A binder for this site had to solve two chemical problems at once: covering nonpolar side chains displayed on a β-sheet, and satisfying the charged and polar groups around them, which are costly to strip of water. The target was a nuclear transport factor 2 family protein from Actinomycetes, and the binder was a 69-residue minibinder. All structures and binding effects described here came from modelling, and none is an experimental result.

Target sequence: MSLVDSVRDAEVARSTAMAAGDLDALADLLHEDLRYGHASGLWDTKAEYLAKLAGGTLVYPAMTSTETGVLEADGLVLLWVEVDAEVITPAGQRHMHNASLTVWDVQGERPRMVAHQPTVLA

Starting binder sequence: YRVLRYVSEPFIDELERRNPYAEQWIREALAVLDYLDRRRARAGGGGDPAAEDRANAEIVRAILEAQLQ

Predicted complex (target, then binder):
């Protein structure tokens, strides 16, 4: 299995864990140095992002990702995706169709996401 | 000015014109390089500087060019 293929599997695992609310599985896919950007313009650390999911201020009852681009360079895999999701915040539930870049470190035992960067900010 | 190592000034001007969050996106692209620098340092820093610079340029250009699409 190529490094790119392992990242493709990891992104599927991430969207699956998000939809299931499986925070332990999700945490295993995230690097400690994570910078997570939301379409709203807010940026979270790993701890902040997981706290939102654990506290219920951010819930994704459904999420799928479709790859739109990929680049491997220097032990990173950059995977561009279009995401379709249902998202629940204190403001209510809405459907989300966004594009983002996911940046994965592939030098460890398994891929770990180090950055999530929206390509459209609301 | 650090980003100008990788992309032209006209490119940055266009990004700033088209995207109200351009400064944040430039900052986040450079943050990916900062992560790589930390990783390279933990590995003992024995890499080829020219190859590292080419990878840095490829990564930053790919990230920011995607923001113009």

The binder laid its third and fourth helices against the sheet and neighboring loops. Each design was made from the running best and compared with it, beginning with the starting binder. Mutations always refer to the binder.

The first design carried A55S, at an alanine in helix 4 that rested against the target's D74. Predicted binding was sharply reduced. The serine formed a hydrogen bond to D74, but the binder moved, and helix 3 lost contacts with the target's R35, W43 and Q117. The new bond apparently did not repay the disturbance elsewhere.

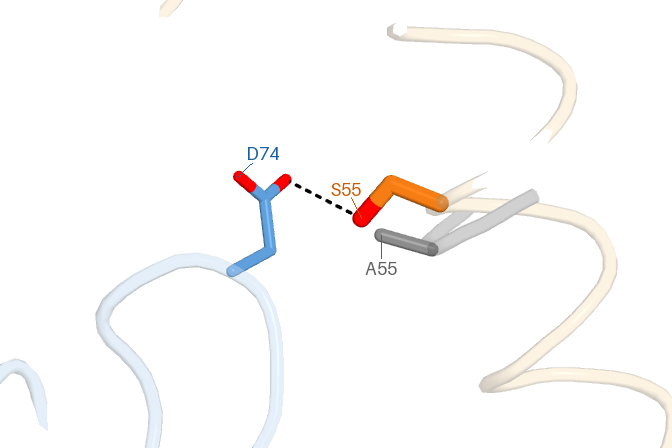
A55S beside the target's D74, with the old side chain in gray, the new one in orange and target residues in blue. Throughout, dashed lines are the polar contacts of just the one model drawn; only those that persist from model to model count as bonds in the text.

L36I changed a leucine in helix 3 that touched the target's L76. The modelled interface deteriorated badly. Isoleucine still reached L76, but the binder settled differently and its E28 lost a salt bridge to the target's R35. Isoleucine branches closer to the backbone than leucine, so shape probably mattered here as well as hydrophobicity.

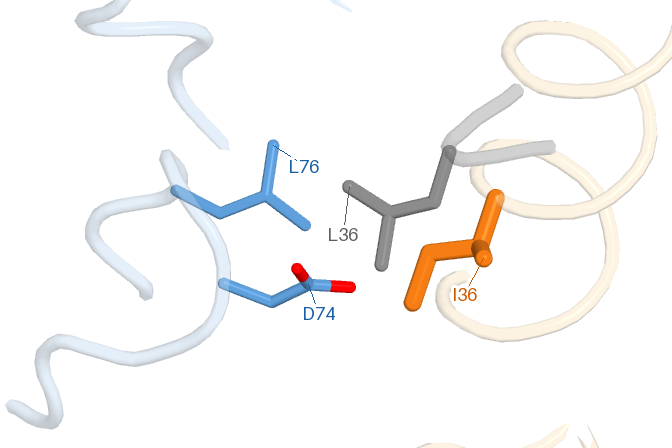
L36I with the target's D74 and L76.

Y21V+V32M+E58W altered a loop residue, a helix 3 residue and a helix 4 residue, which touched the target's L121, V103 and L71, respectively. This design underperformed severely in silico, and no reliable binding arrangement emerged. The larger methionine or tryptophan may have crowded the sheet, but the three effects could not be separated.

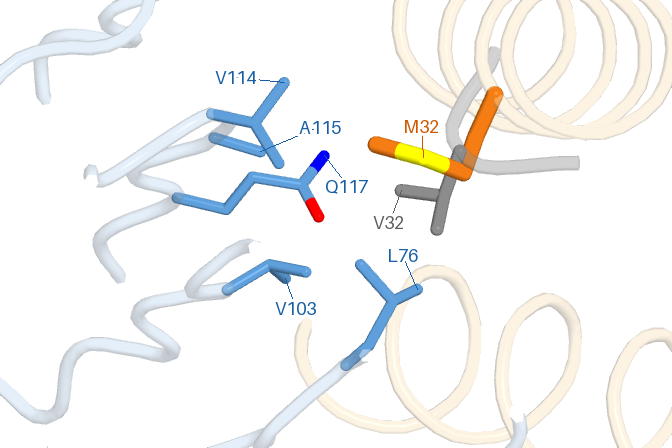
V32M with the target's L76, V103, V114, A115 and Q117.

A62I enlarged a helix 4 alanine that lay against the target's W80. It was predicted to impair binding greatly. The isoleucine contacted the target's L71 instead, and helix 3 lost contacts with R35, Q117 and P118 on the target. A small side chain plausibly let the helix approach the tryptophan more closely.

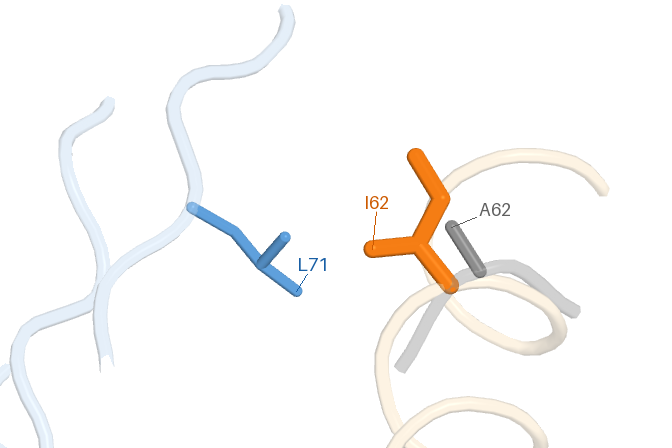
A62I near the target's L71, with the old binder laid onto the new pose.

In Y21D+I63V, the loop tyrosine had touched the target's L121, and the helix 4 isoleucine had covered its L78 and L101. Predicted binding fell steeply. The aspartate found no lasting partner, the valine met the target's W80 instead of the leucines, and the binder changed position. Both mutations removed nonpolar surface, so either could have been responsible.

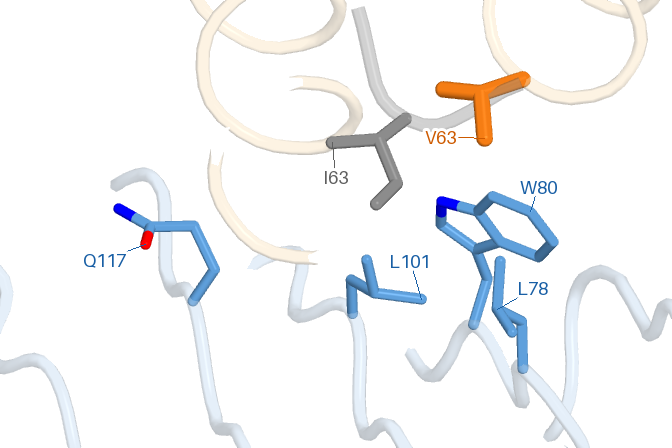
I63V with the target's L78, W80, L101 and Q117.

I63Y, made alone, put an aromatic ring in place of the same isoleucine over the target's L78 and L101. It was expected to hurt considerably. The tyrosine held no consistent contact, and the binder shifted so that its N-terminal residues met the target's D74. The ring probably could not fit the space that isoleucine had filled.

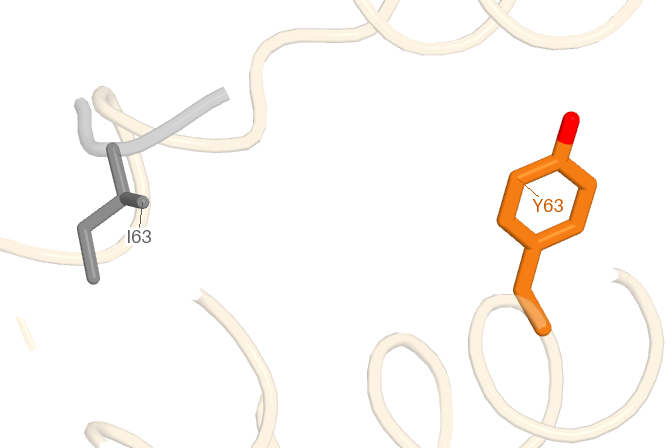
I63Y with the old binder laid onto the new pose and no target residue near enough to be drawn.

L36Y+E58A+I63Q replaced the side chains touching the target's L76, its L71, and its L78 and L101, in that order. The design fell far short of the running best in silico and could not be placed on the target with confidence. Added bulk, a shortened side chain and a polar amide facing leucines were all possible causes.

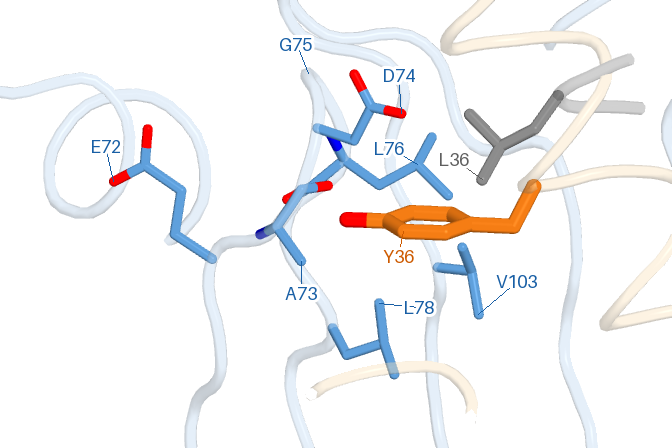
L36Y among the target's E72 to L76, L78 and V103, with the variant laid onto the earlier design's pose.

W25L+Y35R exchanged two aromatic residues of helix 3. The tryptophan had touched the target's P118 and L121. The tyrosine had hydrogen-bonded to the target's H31 and D105 while lying against its D33, L76 and V114. Predicted binding was greatly reduced, with no dependable pose. Arginine might pair with nearby aspartates, but neither replacement offered an aromatic face, which may explain the loss.

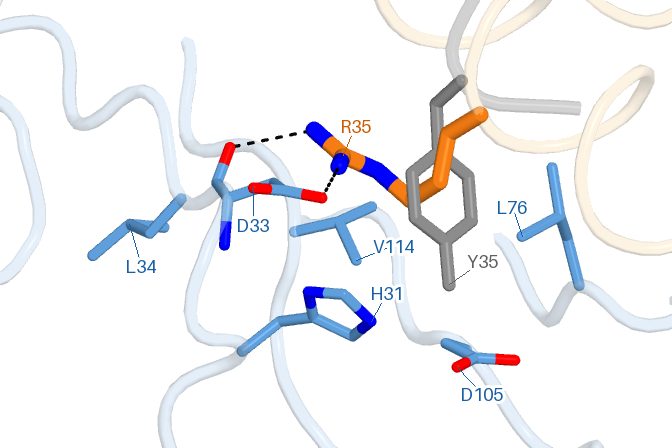
Y35R with the target's H31, D33, L34, L76, D105 and V114.

Y35D changed only that tyrosine, with its hydrogen bonds to the target's H31 and D105 and its surrounding packing. The modelled interface deteriorated drastically, leaving no trustworthy arrangement. Aspartate was likely too short and would have brought negative charge toward the target's D33 and D105. Together with the arginine variant, this suggested a need for tyrosine's combination of ring and hydroxyl.

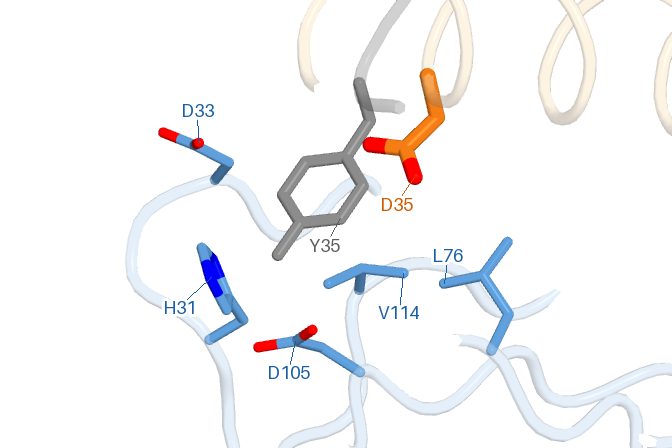
Y35D with the target's H31, D33, L76, D105 and V114.

V32L lengthened the helix 3 valine that sat against the target's V103. Predicted binding was improved, and this became the running best. Leucine kept V103 and also reached the target's L76, while the binder's W25 moved from the target's P118 to its L101 and Q117. In this background, the extra carbon appeared to fill available nonpolar space.

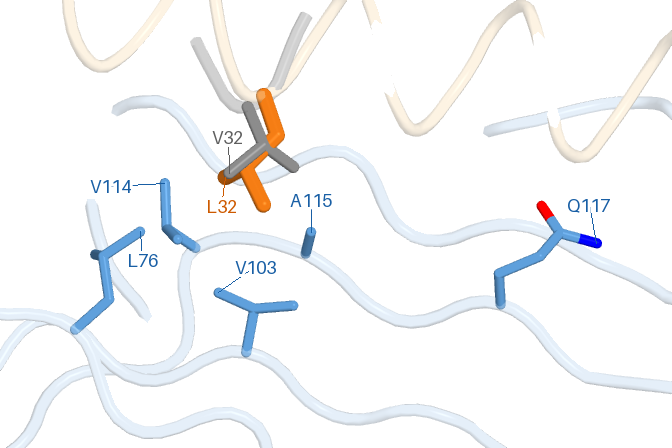
V32L with the target's L76, V103, V114, A115 and Q117.

I63G removed the side chain that covered the target's L78 and L101. The design strongly underperformed in silico, and its placement was uncertain. Glycine would leave the leucines uncovered and also tends to destabilize helices. Every replacement tried at this position was consistent with a need for isoleucine's size and nonpolar shape.

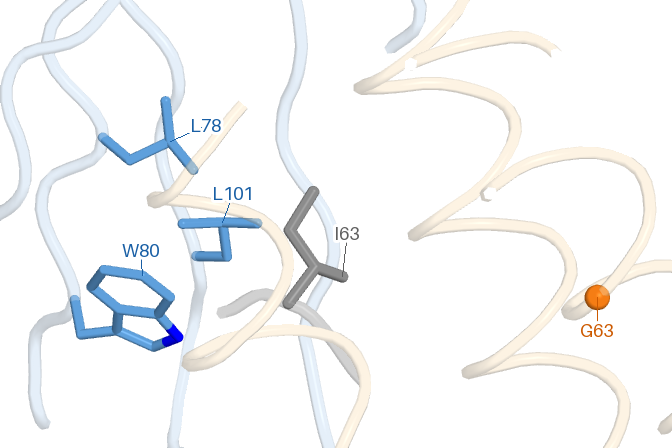
I63G with the target's L78, W80 and L101, the variant laid onto the earlier design's pose.

Y21G+A55L removed the loop tyrosine, now against the target's T119, and enlarged the alanine beside its D74. The pair was predicted to impair binding severely. Glycine made no persistent contact. Leucine touched the target's A73 and D74, but the binder's R39 lost its salt bridge to D74. Crowding of that target loop was one possible cause, and loss of the ring was another.

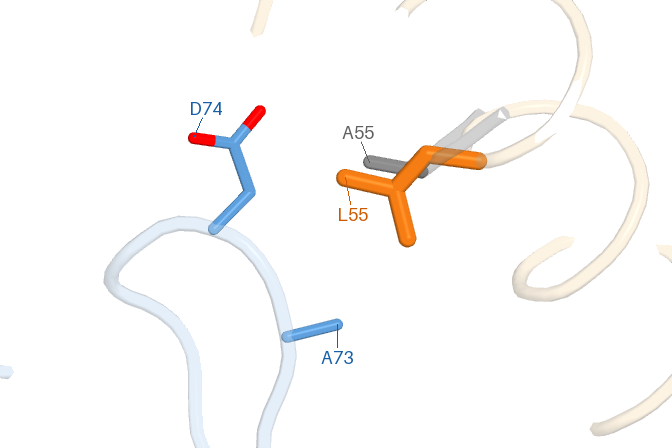
A55L with the target's A73 and D74.

E28F+A31S changed two helix 3 residues near the target's R35. The glutamate had formed a salt bridge with it and touched the target's Q117, while the alanine had simply rested against the arginine. The modelled interface improved, and both mutations joined V32L in the running best. Phenylalanine spread across the target's L101, V103, A115, H116 and Q117, and serine hydrogen-bonded to R35. Burying the ring while giving the arginine another polar partner plausibly outweighed the lost salt bridge, although neither mutation was tested alone.

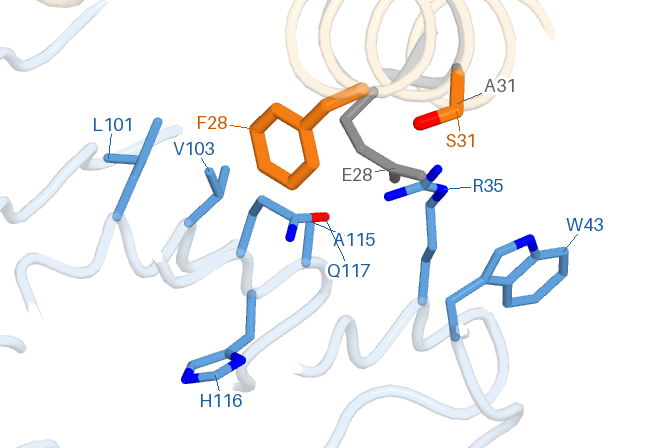
E28F+A31S with the target's R35, W43, L101, V103 and A115 to Q117.

R39Q replaced a helix 3 arginine that formed salt bridges with the target's D74 and D105, and hydrogen bonds with its Q107 and the backbone of D74 and G75. Predicted binding dropped sharply, and no convincing pose remained. Glutamine is shorter and neutral, so it probably could not tie these acidic and polar groups together.

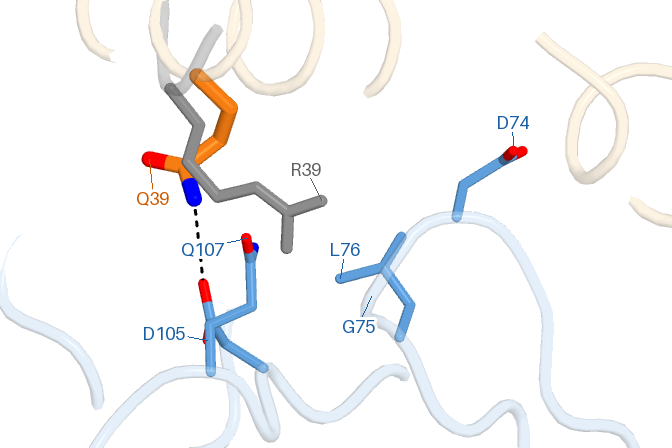
R39Q with the target's D74, G75, L76, D105 and Q107.

Q24I+F28D+E58Q changed a glutamine that grazed the target's G41 and Q117, the phenylalanine spanning the sheet around its L101 and V103, and the glutamate against its L71. This design underperformed in silico. I24 made firmer contact with G41 and Q117, and Q58 retained L71. D28 hydrogen-bonded to the target's W43 and still touched Q117, but abandoned the rest of the ring's patch. That lost coverage was the likeliest cause, though it was not isolated.

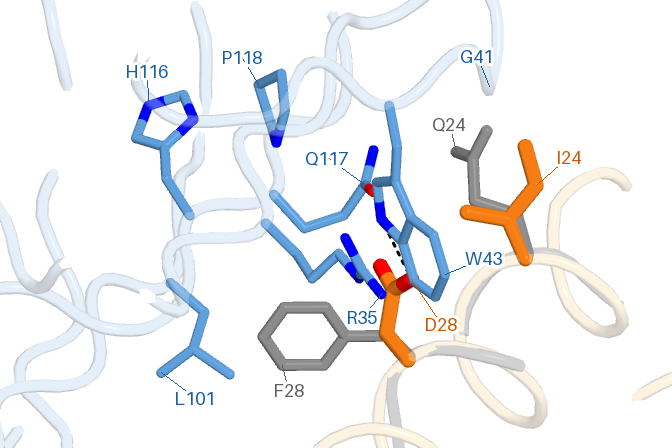
F28D and Q24I with the target's R35, G41, W43, L101 and H116 to P118.

Y1R+Y21F+L32V changed the N-terminal tyrosine, which had no regular partner, the loop tyrosine against the target's T119, and the leucine touching its L76 and V103. The combination was expected to help, and it became the running best. R1 stayed clear of the target, F21 kept T119, and V32 touched only V103. The binder's Y35 gained packing against the target's L76 and D105, and its W25 gained a hydrogen bond to T119. With F28 now also on V103, leucine's extra bulk may no longer have been needed, but no single mutation could be credited.

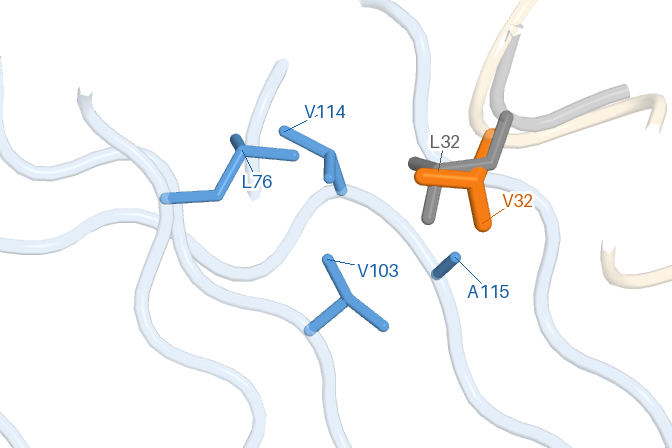
L32V with the target's L76, V103, V114 and A115.

R1Y+E52D+D53E restored the terminal tyrosine and swapped two acidic residues in helix 4. None of the old side chains had made sustained contact with the target. Predicted binding was reduced. Y1 and E53 remained unengaged, but D52 came close to the target's D74, and the binder's R38 lost its salt bridge to the target's D33. Repulsion between D52 and D74 was plausible, although the reversal at position 1 could also have contributed.

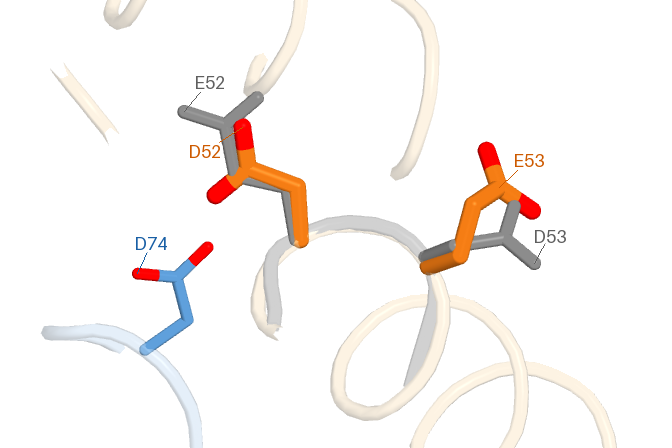
E52D and D53E with the target's D74.

F21W enlarged the loop ring that lay against the target's T119. Predicted binding was essentially unchanged, and the running best kept phenylalanine. Tryptophan only brushed the target's A39, S40 and T119, so its additional surface seemed to find little to bury.

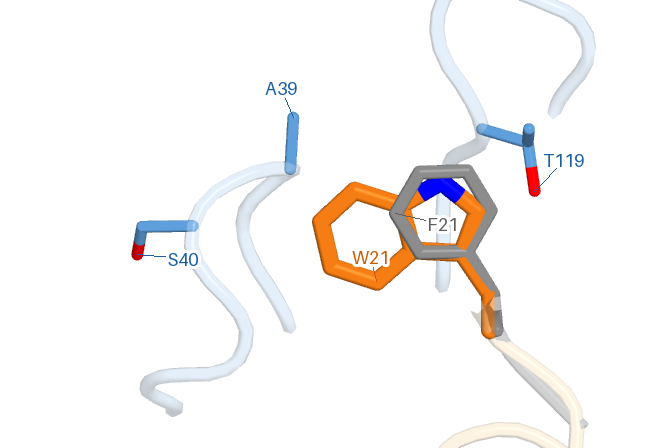
F21W with the target's A39, S40 and T119.

The best design overall was therefore the one produced by Y1R+Y21F+L32V. It differed from the start by Y1R+Y21F+E28F+A31S, with position 32 back at valine. It far outperformed the starting binder in silico, and its interface was predicted with confidence.

Final binder sequence: RRVLRYVSEPFIDELERRNPFAEQWIRFALSVLDYLDRRRARAGGGGDPAAEDRANAEIVRAILEAQLQ

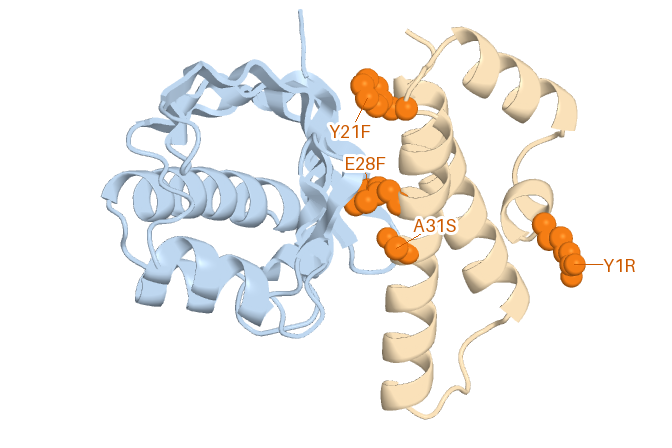
The final complex, with the target in pale blue, the binder in pale orange and the side chains that differ from the start as orange spheres.

Taken together, the predictions favored closely fitted nonpolar side chains over the target's sheet. On the binder, these were phenylalanine at 28 over the target's L101 and V103, valine or leucine at 32 depending on its neighbors, leucine at 36 against the target's L76, and isoleucine at 63 against its L78 and L101. Alanine was preferred at 55 and 62, where helix 4 approached the target's D74 and W80. The best design also kept an aromatic residue at 21 and tryptophan at 25, though the evidence for needing them came from combined mutations.

At the polar rim, the predictions favored tyrosine at binder position 35 for the target's H31 and D105, and arginine at 39 for its D74 and D105. The binder's R38, R40 and R42 supplied further salt bridges to the target's D33 and D74, and serine at 31 suited the target's R35 when paired with F28. The models argued against replacing the binder's Y35 or R39, reshaping L36 or I63, and enlarging A55 or A62. More tentatively, they disfavored an acidic residue at 28 or extra negative charge close to the target's D74.